# Side-chain swaps in a minibinder against a MarR family regulator

The target is a MarR family winged helix-turn-helix transcriptional regulator from Pseudomonadota.

Target sequence: MTDRVLKPLNVTRSQWWVLAFLSRRDGMPQVALAEELDLGKVALGGLIDRLEANGLVERRADQTDRRVKRVFLTKVGTKLIKDIRNSVAGAEEDILRGIDEAELQVMVKALRAMKENLLELLGGERVEHDEEEVGADAS

Starting binder sequence: DNASDFAFFHLTGAIFLLIIAIIAYRAKKNGDEEGKKLLKKIKKSDIKKAFPAVDDFLDDLEEKIKKRKQ

Predicted structure:
Amino acid sequence: MTDRVLKPLNVTRSQWWVLAFLSRRDGMPQVALAEELDLGKVALGGLIDRLEANGLVERRADQTDRRVKRVFLTKVGTKLIKDIRNSVAGAEEDILRGIDEAELQVMVKALRAMKENLLELLGGERVEHDEEEVGADAS
Amino acid sequence: DNASDFAFFHLTGAIFLLIIAIIAYRAKKNGDEEGKKLLKKIKKSDIKKAFPAVDDFLDDLEEKIKKRKQ
């Protein structure tokens, strides 16, 4: 299903991840995207160049700090993401067959709580070593 | 079917975070040295990449809940 949507554009998984991040926060700084994807600036730059050439994203200098490059979805990019998300949601429906609404609500609440607890535990584990020496950089 | 592959990828991310949370809990609560060693071997970037997948999965679940009520 996703192949049918992506075939004309030849979008890779890495390019899809860029689009997915932008769908959650349009106008992200390019540096932030590189950090989230664990990519070097050159590698991310290449991904953005290709997406821009395909008309899916565009770069703009930040109005406040011109050294900051921000990446925005175009109208075409936004529509493509929506179509992909709908297709993914359809496939997820099949995976979730037999799970009722109440169970889904419990799953959402539990997963969000576990995600928050994991961030605290992992940050606490690393922060405990670094924060004893440098407390100003705690996230 | 790429949509199914992405759906499995998102679910796998959620399971991965659950496993990591269990390991971290044991390491913190019980002083489990094996758990602490495992946490150090796991790259933070791999963990961070799983969060967007879990967030997307959670959003999809919330949308399904809304559609089922309406």

All structures and binding effects here are computed predictions, and experiments might show something different.

## Tyrosine in place of Leu58

The binder's Leu58, in its third helix, rests against the target's Val108, Leu111 and Arg112. What happens with tyrosine there?

The modelled interaction gets weaker, so the starting design remains our baseline. The candidate has no reliably predicted placement, and we can only infer that the bulky ring fits poorly.

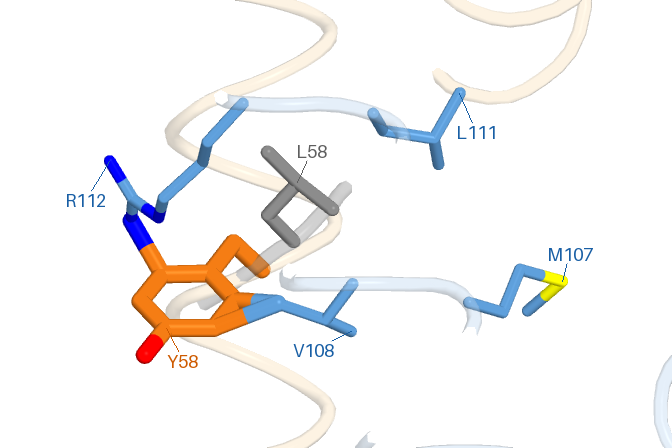
Tyrosine (orange) in place of the binder's Leu58 (gray), with target residues Met107, Val108, Leu111 and Arg112 in blue. Throughout, dashed lines are the polar contacts of just the one model drawn; only those that persist from model to model count as bonds in the text.

## Serine in place of Ala24

In the binder's first helix, Ala24 touches the target's Leu121. What does serine's extra hydroxyl do?

The modelled interaction is about the same, and the baseline stands. Serine still meets that leucine, suggesting that either small side chain fits.

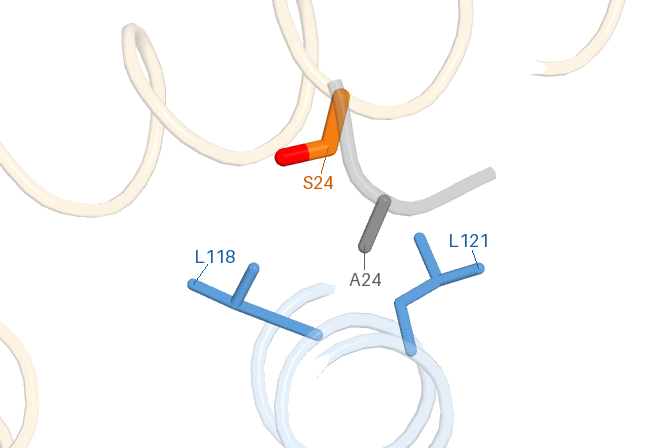
Serine in place of Ala24, beside the target's Leu118 and Leu121.

## Phenylalanine in place of Leu61

Leu61, in the binder's third helix, sits among the target's Leu96, Met107 and Val108. How does this hydrophobic patch respond to phenylalanine?

The swap weakens the modelled interaction and is dropped. No dependable bound arrangement emerges, but a rigid ring may be the wrong shape for a space that suits leucine.

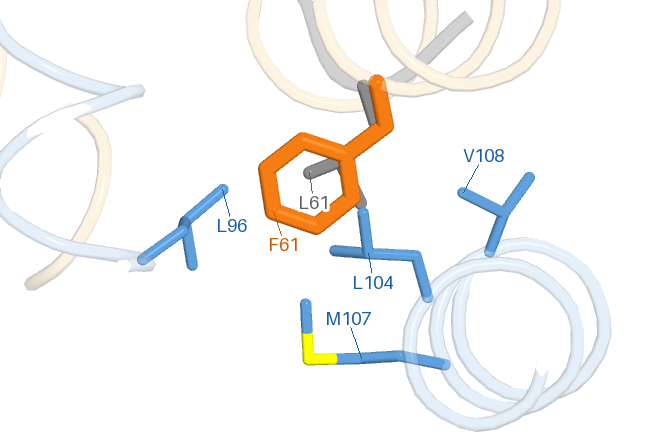
Phenylalanine in place of Leu61, with the target's Leu96, Leu104, Met107 and Val108.

## Valine in place of Leu58

Return to the binder's Leu58, against the target's Val108, Leu111 and Arg112. What would you expect from valine?

The modelled interaction gets stronger, making this the new baseline. Valine keeps the same partners, while the binder's Val54 now reaches target Leu111 and its Phe57 reaches target Met107. A shorter side chain may let the helix settle closer, which would also fit tyrosine's result.

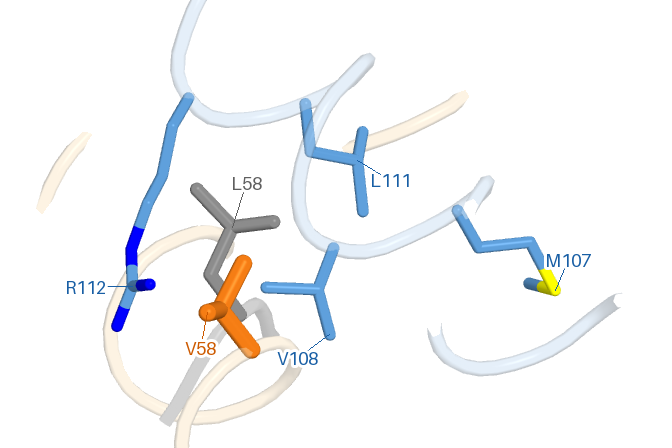
Valine in place of Leu58, with the target's Met107, Val108, Leu111 and Arg112.

## Arginine in place of Lys28 and Lys64

The binder's Lys28, in the first helix, has no stable partner. Its third-helix Lys64 lies along the target's Glu92, Glu93 and Leu96, forming a salt bridge to Glu93 and a hydrogen bond to the Ala89 backbone. What if both become arginine?

Little changes in the modelled interaction, and neither swap is kept. Arg28 touches target Leu121, and Arg64 shifts the salt bridge to target Glu92, perhaps an even exchange.

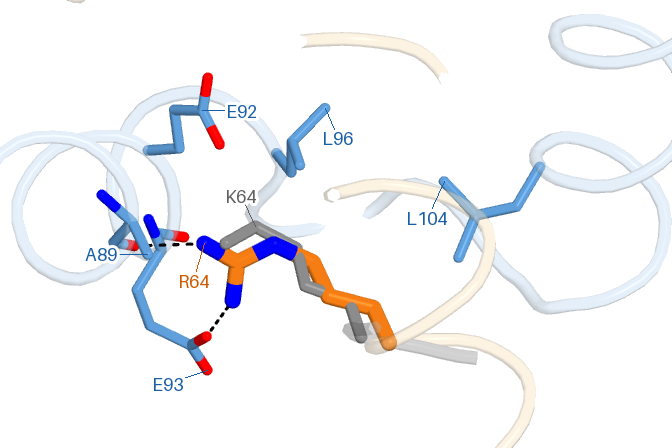
Arginine in place of Lys64, with the target's Ala89, Glu92, Glu93 and Leu96.

## Serine in place of Asp1, methionine in place of Phe9

The binder's terminal Asp1 makes no lasting contact, while its first-helix Phe9 leans on the target's Trp16 and Trp17. How do serine and methionine, respectively, compare?

The modelled interaction holds roughly level, so the baseline stays. Ser1 remains free, and Met9 meets both tryptophans plus target Arg13. A flexible hydrophobic chain can apparently stand in for the ring.

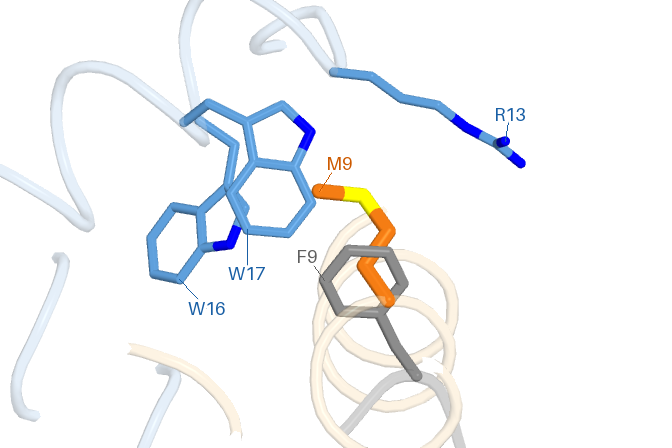
Methionine in place of Phe9, with the target's Arg13, Trp16 and Trp17.

## Proline in place of Ala3, methionine in place of Phe9, alanine in place of Ile15

Along the binder's first helix, Ala3 touches target Ser87, Phe9 meets the two tryptophans, and Ile15 has no regular target partner. What follows from proline, methionine and alanine, in that order?

The modelled interaction is essentially unchanged, and none is adopted. Pro3 grazes the target's Asp3 and Ser87, Met9 contacts its Arg13 and Trp16, and Ala15 stays uninvolved. These positions seem tolerant, though opposing effects could cancel.

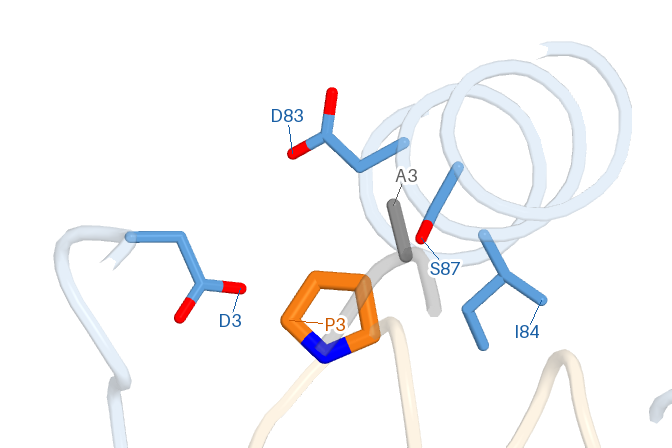
Proline in place of Ala3, with the old binder laid onto the new pose, near the target's Asp3, Asp83, Ile84 and Ser87.

## Arginine in place of Lys64

The binder's Lys64 pairs with target Glu93 and hydrogen-bonds to the backbone of target Ala89. What does arginine do on its own?

It leaves the modelled interaction about where it was, and lysine stays. The backbone bond survives and the salt bridge again moves to target Glu92, so the two positive side chains look interchangeable here.

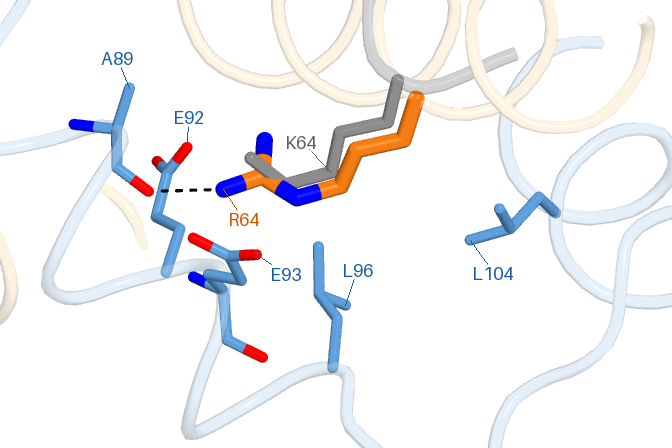
Arginine in place of Lys64, among the target's Ala89, Glu92, Glu93, Leu96 and Leu104.

## Tyrosine in place of Phe57

The binder's third-helix Phe57 lies against the target's Glu92, Met107 and Leu111. Does tyrosine's added hydroxyl matter?

It does: the modelled interaction gets weaker, and phenylalanine is retained. Tyrosine keeps the other partners but loses the methionine. Burying a hydroxyl without a good hydrogen bond is costly, which may be the trouble here.

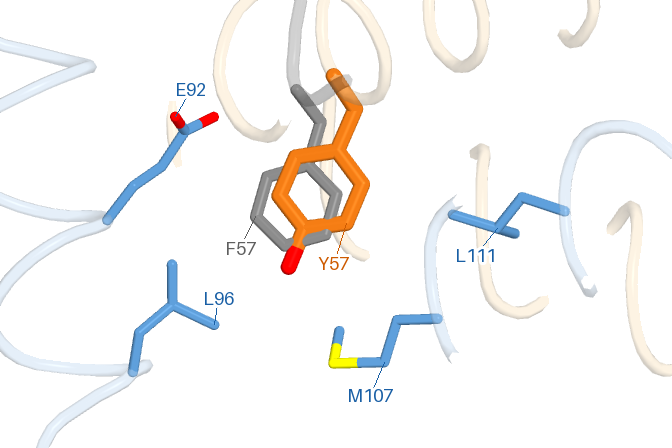
Tyrosine in place of Phe57, with the target's Glu92, Leu96, Met107 and Leu111.

## Lysine in place of Leu18

Leu18, in the binder's first helix, contacts the target's Met114. How does lysine fare there?

The modelled interaction weakens, and the swap is discarded. Lysine finds no lasting partner, and the binder's Ala21 also loses touch with that methionine. A charged tip probably prefers water to this nonpolar surface.

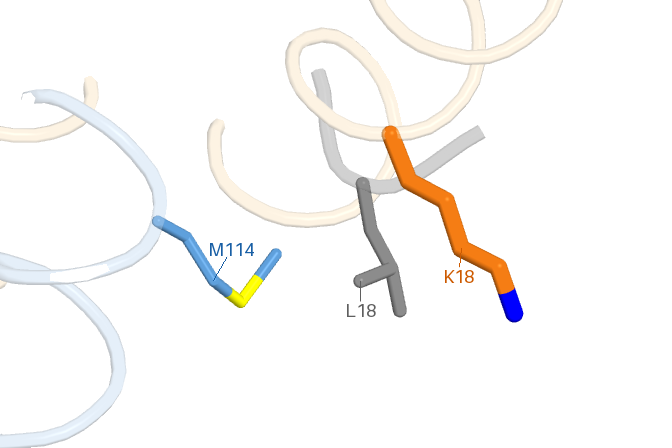
Lysine in place of Leu18, near the target's Met114.

## Phenylalanine in place of Leu11, arginine in place of Lys48, glutamate in place of Lys64

The binder's first-helix Leu11 only brushes target Ile95. In its third helix, Lys48 skims the target's Phe21 and Glu36, while Lys64 bonds to the target's Ala89 and Glu93. What do phenylalanine, arginine and glutamate do together?

They strengthen the modelled interaction, and all three enter the baseline. Phe11 rests on target Glu92. Arg48 forms a salt bridge with target Glu36 and hydrogen-bonds to the target backbone at Glu35 and Glu36. Glu64 gives up lysine's contacts and touches target Leu104. The new ring packing and arginine bonds may outweigh that loss, but no swap can be credited alone.

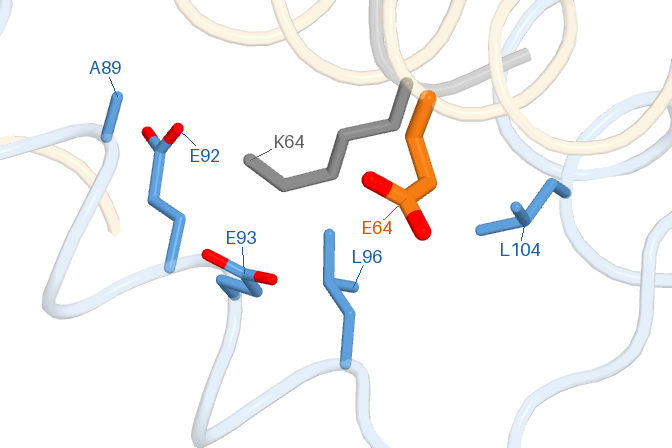
Glutamate in place of Lys64, with the target's Ala89, Glu92, Glu93 and Leu104.

## Threonine in place of Asn2, leucine in place of Ala7

Early in the binder's first helix, Asn2 grazes target Pro8, and Ala7 lightly touches the target's Val88 and Ala91. What comes of threonine and leucine here?

The result is a weaker modelled interaction, so the baseline is unchanged. Thr2 has no stable contact, while Leu7 reaches the target's Ala91, Glu92 and Ile95. These contacts do not explain the decline.

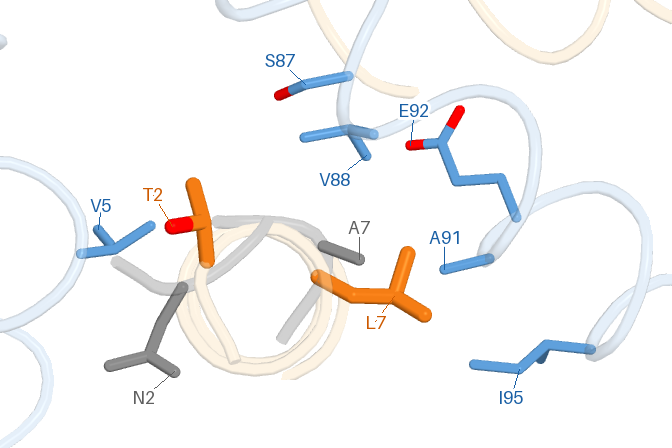
Leucine in place of Ala7 and threonine in place of Asn2, with the target's Val5, Val88, Ala91, Glu92 and Ile95.

## Glutamine in place of Asp5 and Lys49

The binder's first-helix Asp5 has no consistent partner, whereas its third-helix Lys49 lies against the target's Trp17 and Leu37. What if both become glutamine?

The modelled interaction gets weaker, and both swaps are set aside. Gln5 stays free, Gln49 scarcely reaches lysine's partners, and the binder's Arg48 loses its backbone bond to target Glu35. Lysine's long hydrocarbon stem may supply useful packing, though the swaps are not tested separately.

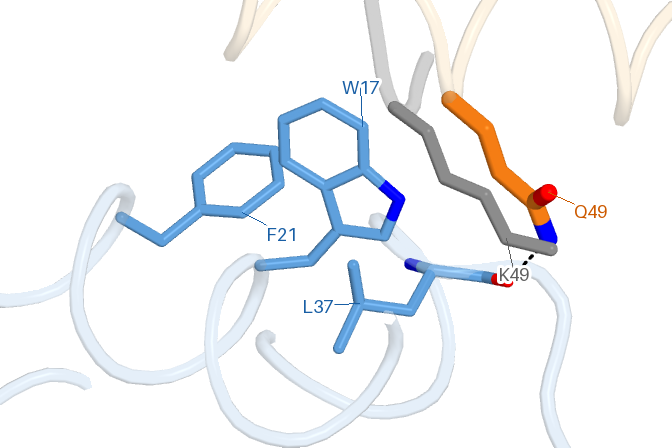
Glutamine in place of Lys49, with the target's Trp17, Phe21 and Leu37.

## Leucine in place of Ala7, isoleucine in place of Leu38, valine in place of Pro52, arginine in place of Glu64

The binder's Ala7 skims the target's Val88 and Ala91, and its second-helix Leu38 has no regular target contact. In its third helix, Pro52 meets the target's Ala20 and Phe21, and Glu64 touches target Leu104. Where do leucine, isoleucine, valine and arginine take us?

The modelled interaction grows stronger, and this candidate becomes the baseline. Leu7 contacts target Ala91, Ile38 stays off the interface, and Val52 adds target Arg24 to proline's partners. Arg64 forms salt bridges with the target's Glu92 and Glu93 and regains the Ala89 backbone bond. Positive charge plausibly suits that acidic patch, and removing proline may steady the helix, but the individual contributions are unknown.

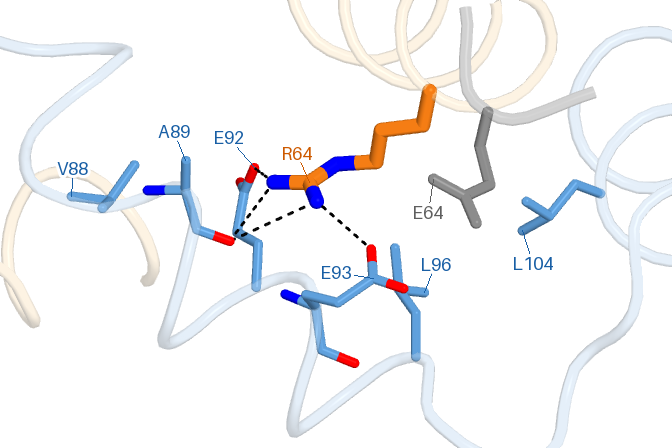
Arginine in place of Glu64, with the target's Ala89, Glu92, Glu93 and Leu96.

## Valine in place of Ile65

Late in the binder's third helix, Ile65 touches the target's Glu101, Leu104 and Gln105. What does trimming it to valine do?

The modelled interaction hardly moves, and isoleucine stays. Valine loses only the glutamate, suggesting that this contact contributes little.

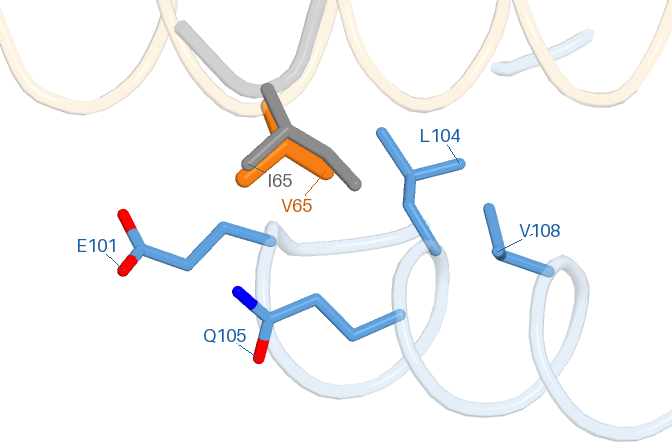
Valine in place of Ile65, with the target's Glu101, Leu104, Gln105 and Val108.

## Asparagine in place of Ala3, glutamine in place of Asp56

The binder's Ala3 brushes the target's Ser87 and Val88, and its third-helix Asp56 forms a salt bridge with target Arg85. How do asparagine and glutamine compare?

This pair makes the modelled interaction weaker and is not kept. Asn3 has no lasting contact. Gln56 still touches the arginine, with a hydrogen bond involving backbone, but the charge pairing is gone. That loss is a plausible cause, although the other swap could share the blame.

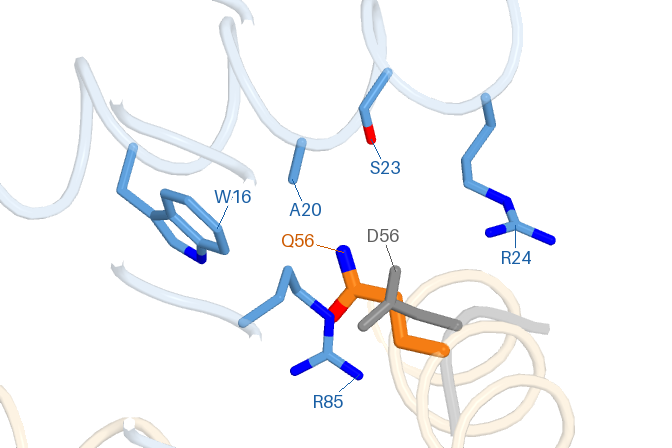
Glutamine in place of Asp56, with the target's Trp16, Ala20, Ser23, Arg24 and Arg85.

## Tryptophan in place of Ile65

Consider the binder's Ile65 again, beside the target's Glu101, Leu104 and Gln105. What happens with tryptophan?

The modelled interaction weakens, leaving isoleucine in the baseline. The ring trades target Glu101 for target Val108, while the binder's Phe57 loses target Leu111 and its Arg64 loses target Leu96. Since valine is tolerated, excess bulk may be disturbing packing along the helix.

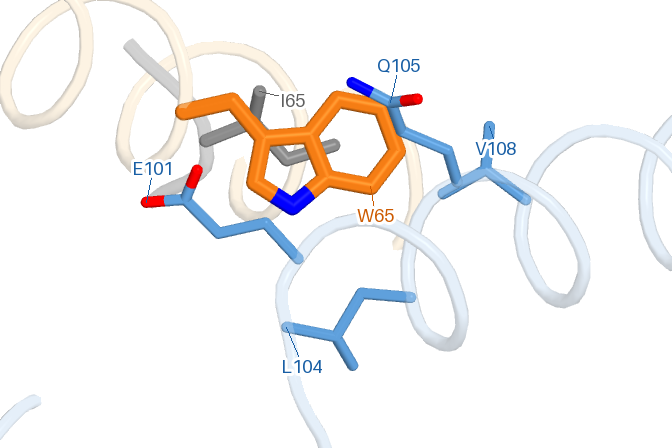
Tryptophan in place of Ile65, with the target's Glu101, Leu104, Gln105 and Val108.

## Serine in place of Asp1, tyrosine in place of Phe51

The binder's Asp1 still lacks a stable partner, and its third-helix Phe51 rests on the target's Lys115, Leu118 and Leu119. What would you predict for serine and tyrosine?

The modelled interaction gets stronger, and both swaps join the baseline. Ser1 stays free and Tyr51 keeps the same partners, so their contacts offer no clear explanation. Serine appeared earlier without a gain, which hints at tyrosine without isolating it. Its hydroxyl may be more comfortable near a lysine than it is at binder position 57.

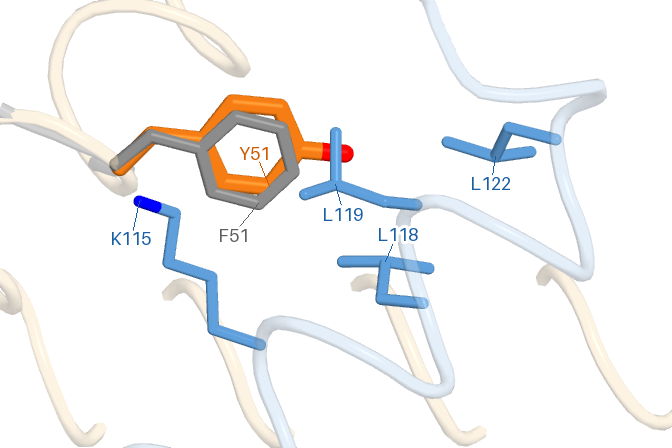
Tyrosine in place of Phe51, with the target's Lys115, Leu118, Leu119 and Leu122.

## Tyrosine in place of Leu18, isoleucine in place of Leu39, asparagine in place of Asp59 and Leu61

The binder's Leu18 now only grazes target Met114, and its second-helix Leu39 meets target Leu122. Its Asp59 pairs with target Arg24, while its Leu61 sits among the target's Leu96, Met107 and Val108. What do tyrosine, isoleucine and two asparagines bring?

The modelled interaction gets far weaker, and the candidate is rejected. Tyr18 does rest on target Met114, but Ile39 hardly reaches its partner, Asn59 loses the salt bridge, and Asn61 exchanges leucine's contacts for target Leu104. Losing both a hydrophobic anchor and a charge pair is the likely cost, though no single swap is isolated.

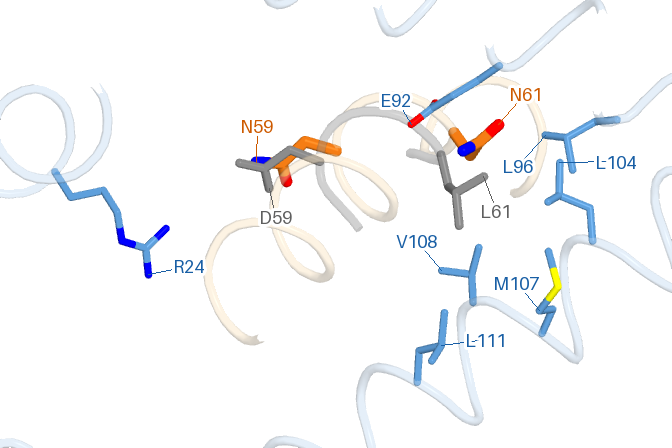
Asparagine in place of both Leu61 and Asp59, with the target's Arg24, Leu96, Leu104, Met107 and Val108.

## The resulting design and what the target wants

The best design overall is: SNASDFLFFHFTGAIFLLIIAIIAYRAKKNGDEEGKKILKKIKKSDIRKAYVAVDDFVDDLEERIKKRKQ

It carries Ser1, Leu7, Phe11, Ile38, Arg48, Tyr51, Val52, Val58 and Arg64 as its changes. Its modelled interaction is far stronger than the starting design's, and its interface is predicted with confidence.

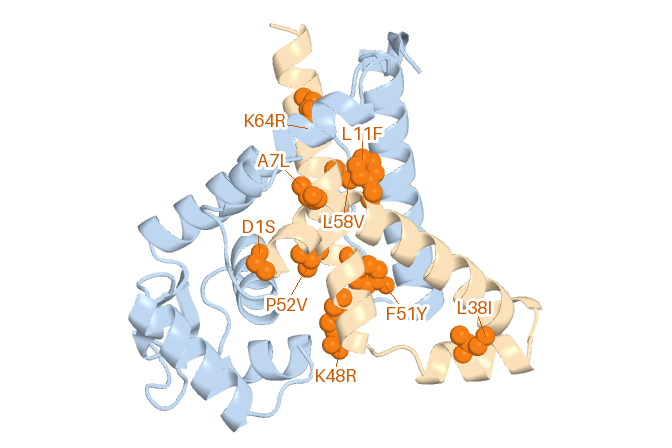
The whole final complex, with the target in pale blue, the binder in pale orange and the side chains that differ from the start as orange spheres.

So what does this target want? The predictions favor a closely fitted hydrophobic face on the binder's third helix: phenylalanine at 57, compact valine at 58, leucine at 61, and isoleucine or valine at 65. These cover the target's Leu96, Leu104, Met107, Val108 and Leu111. The binder's aromatic Tyr51 and aliphatic Leu17 extend the packing around target Leu118, while its Phe9, for which methionine seems able to substitute, covers the target's tryptophans.

Around that face, the predictions favor complementary charges. The binder's Arg48 meets target Glu36, its Arg64 meets the target's Glu92 and Glu93, and its Asp56 and Asp59 meet the target's Arg85 and Arg24, respectively. Support for these pairs, and for keeping the binder's long Lys49 against target Trp17, comes from combined swaps and is less certain.

The predictions disfavor large rings at binder positions 58, 61 and 65, a hydroxyl on the ring at 57, and lysine at 18. On this target's nonpolar surface, a side chain that fits appears to be worth more than one that is simply bigger.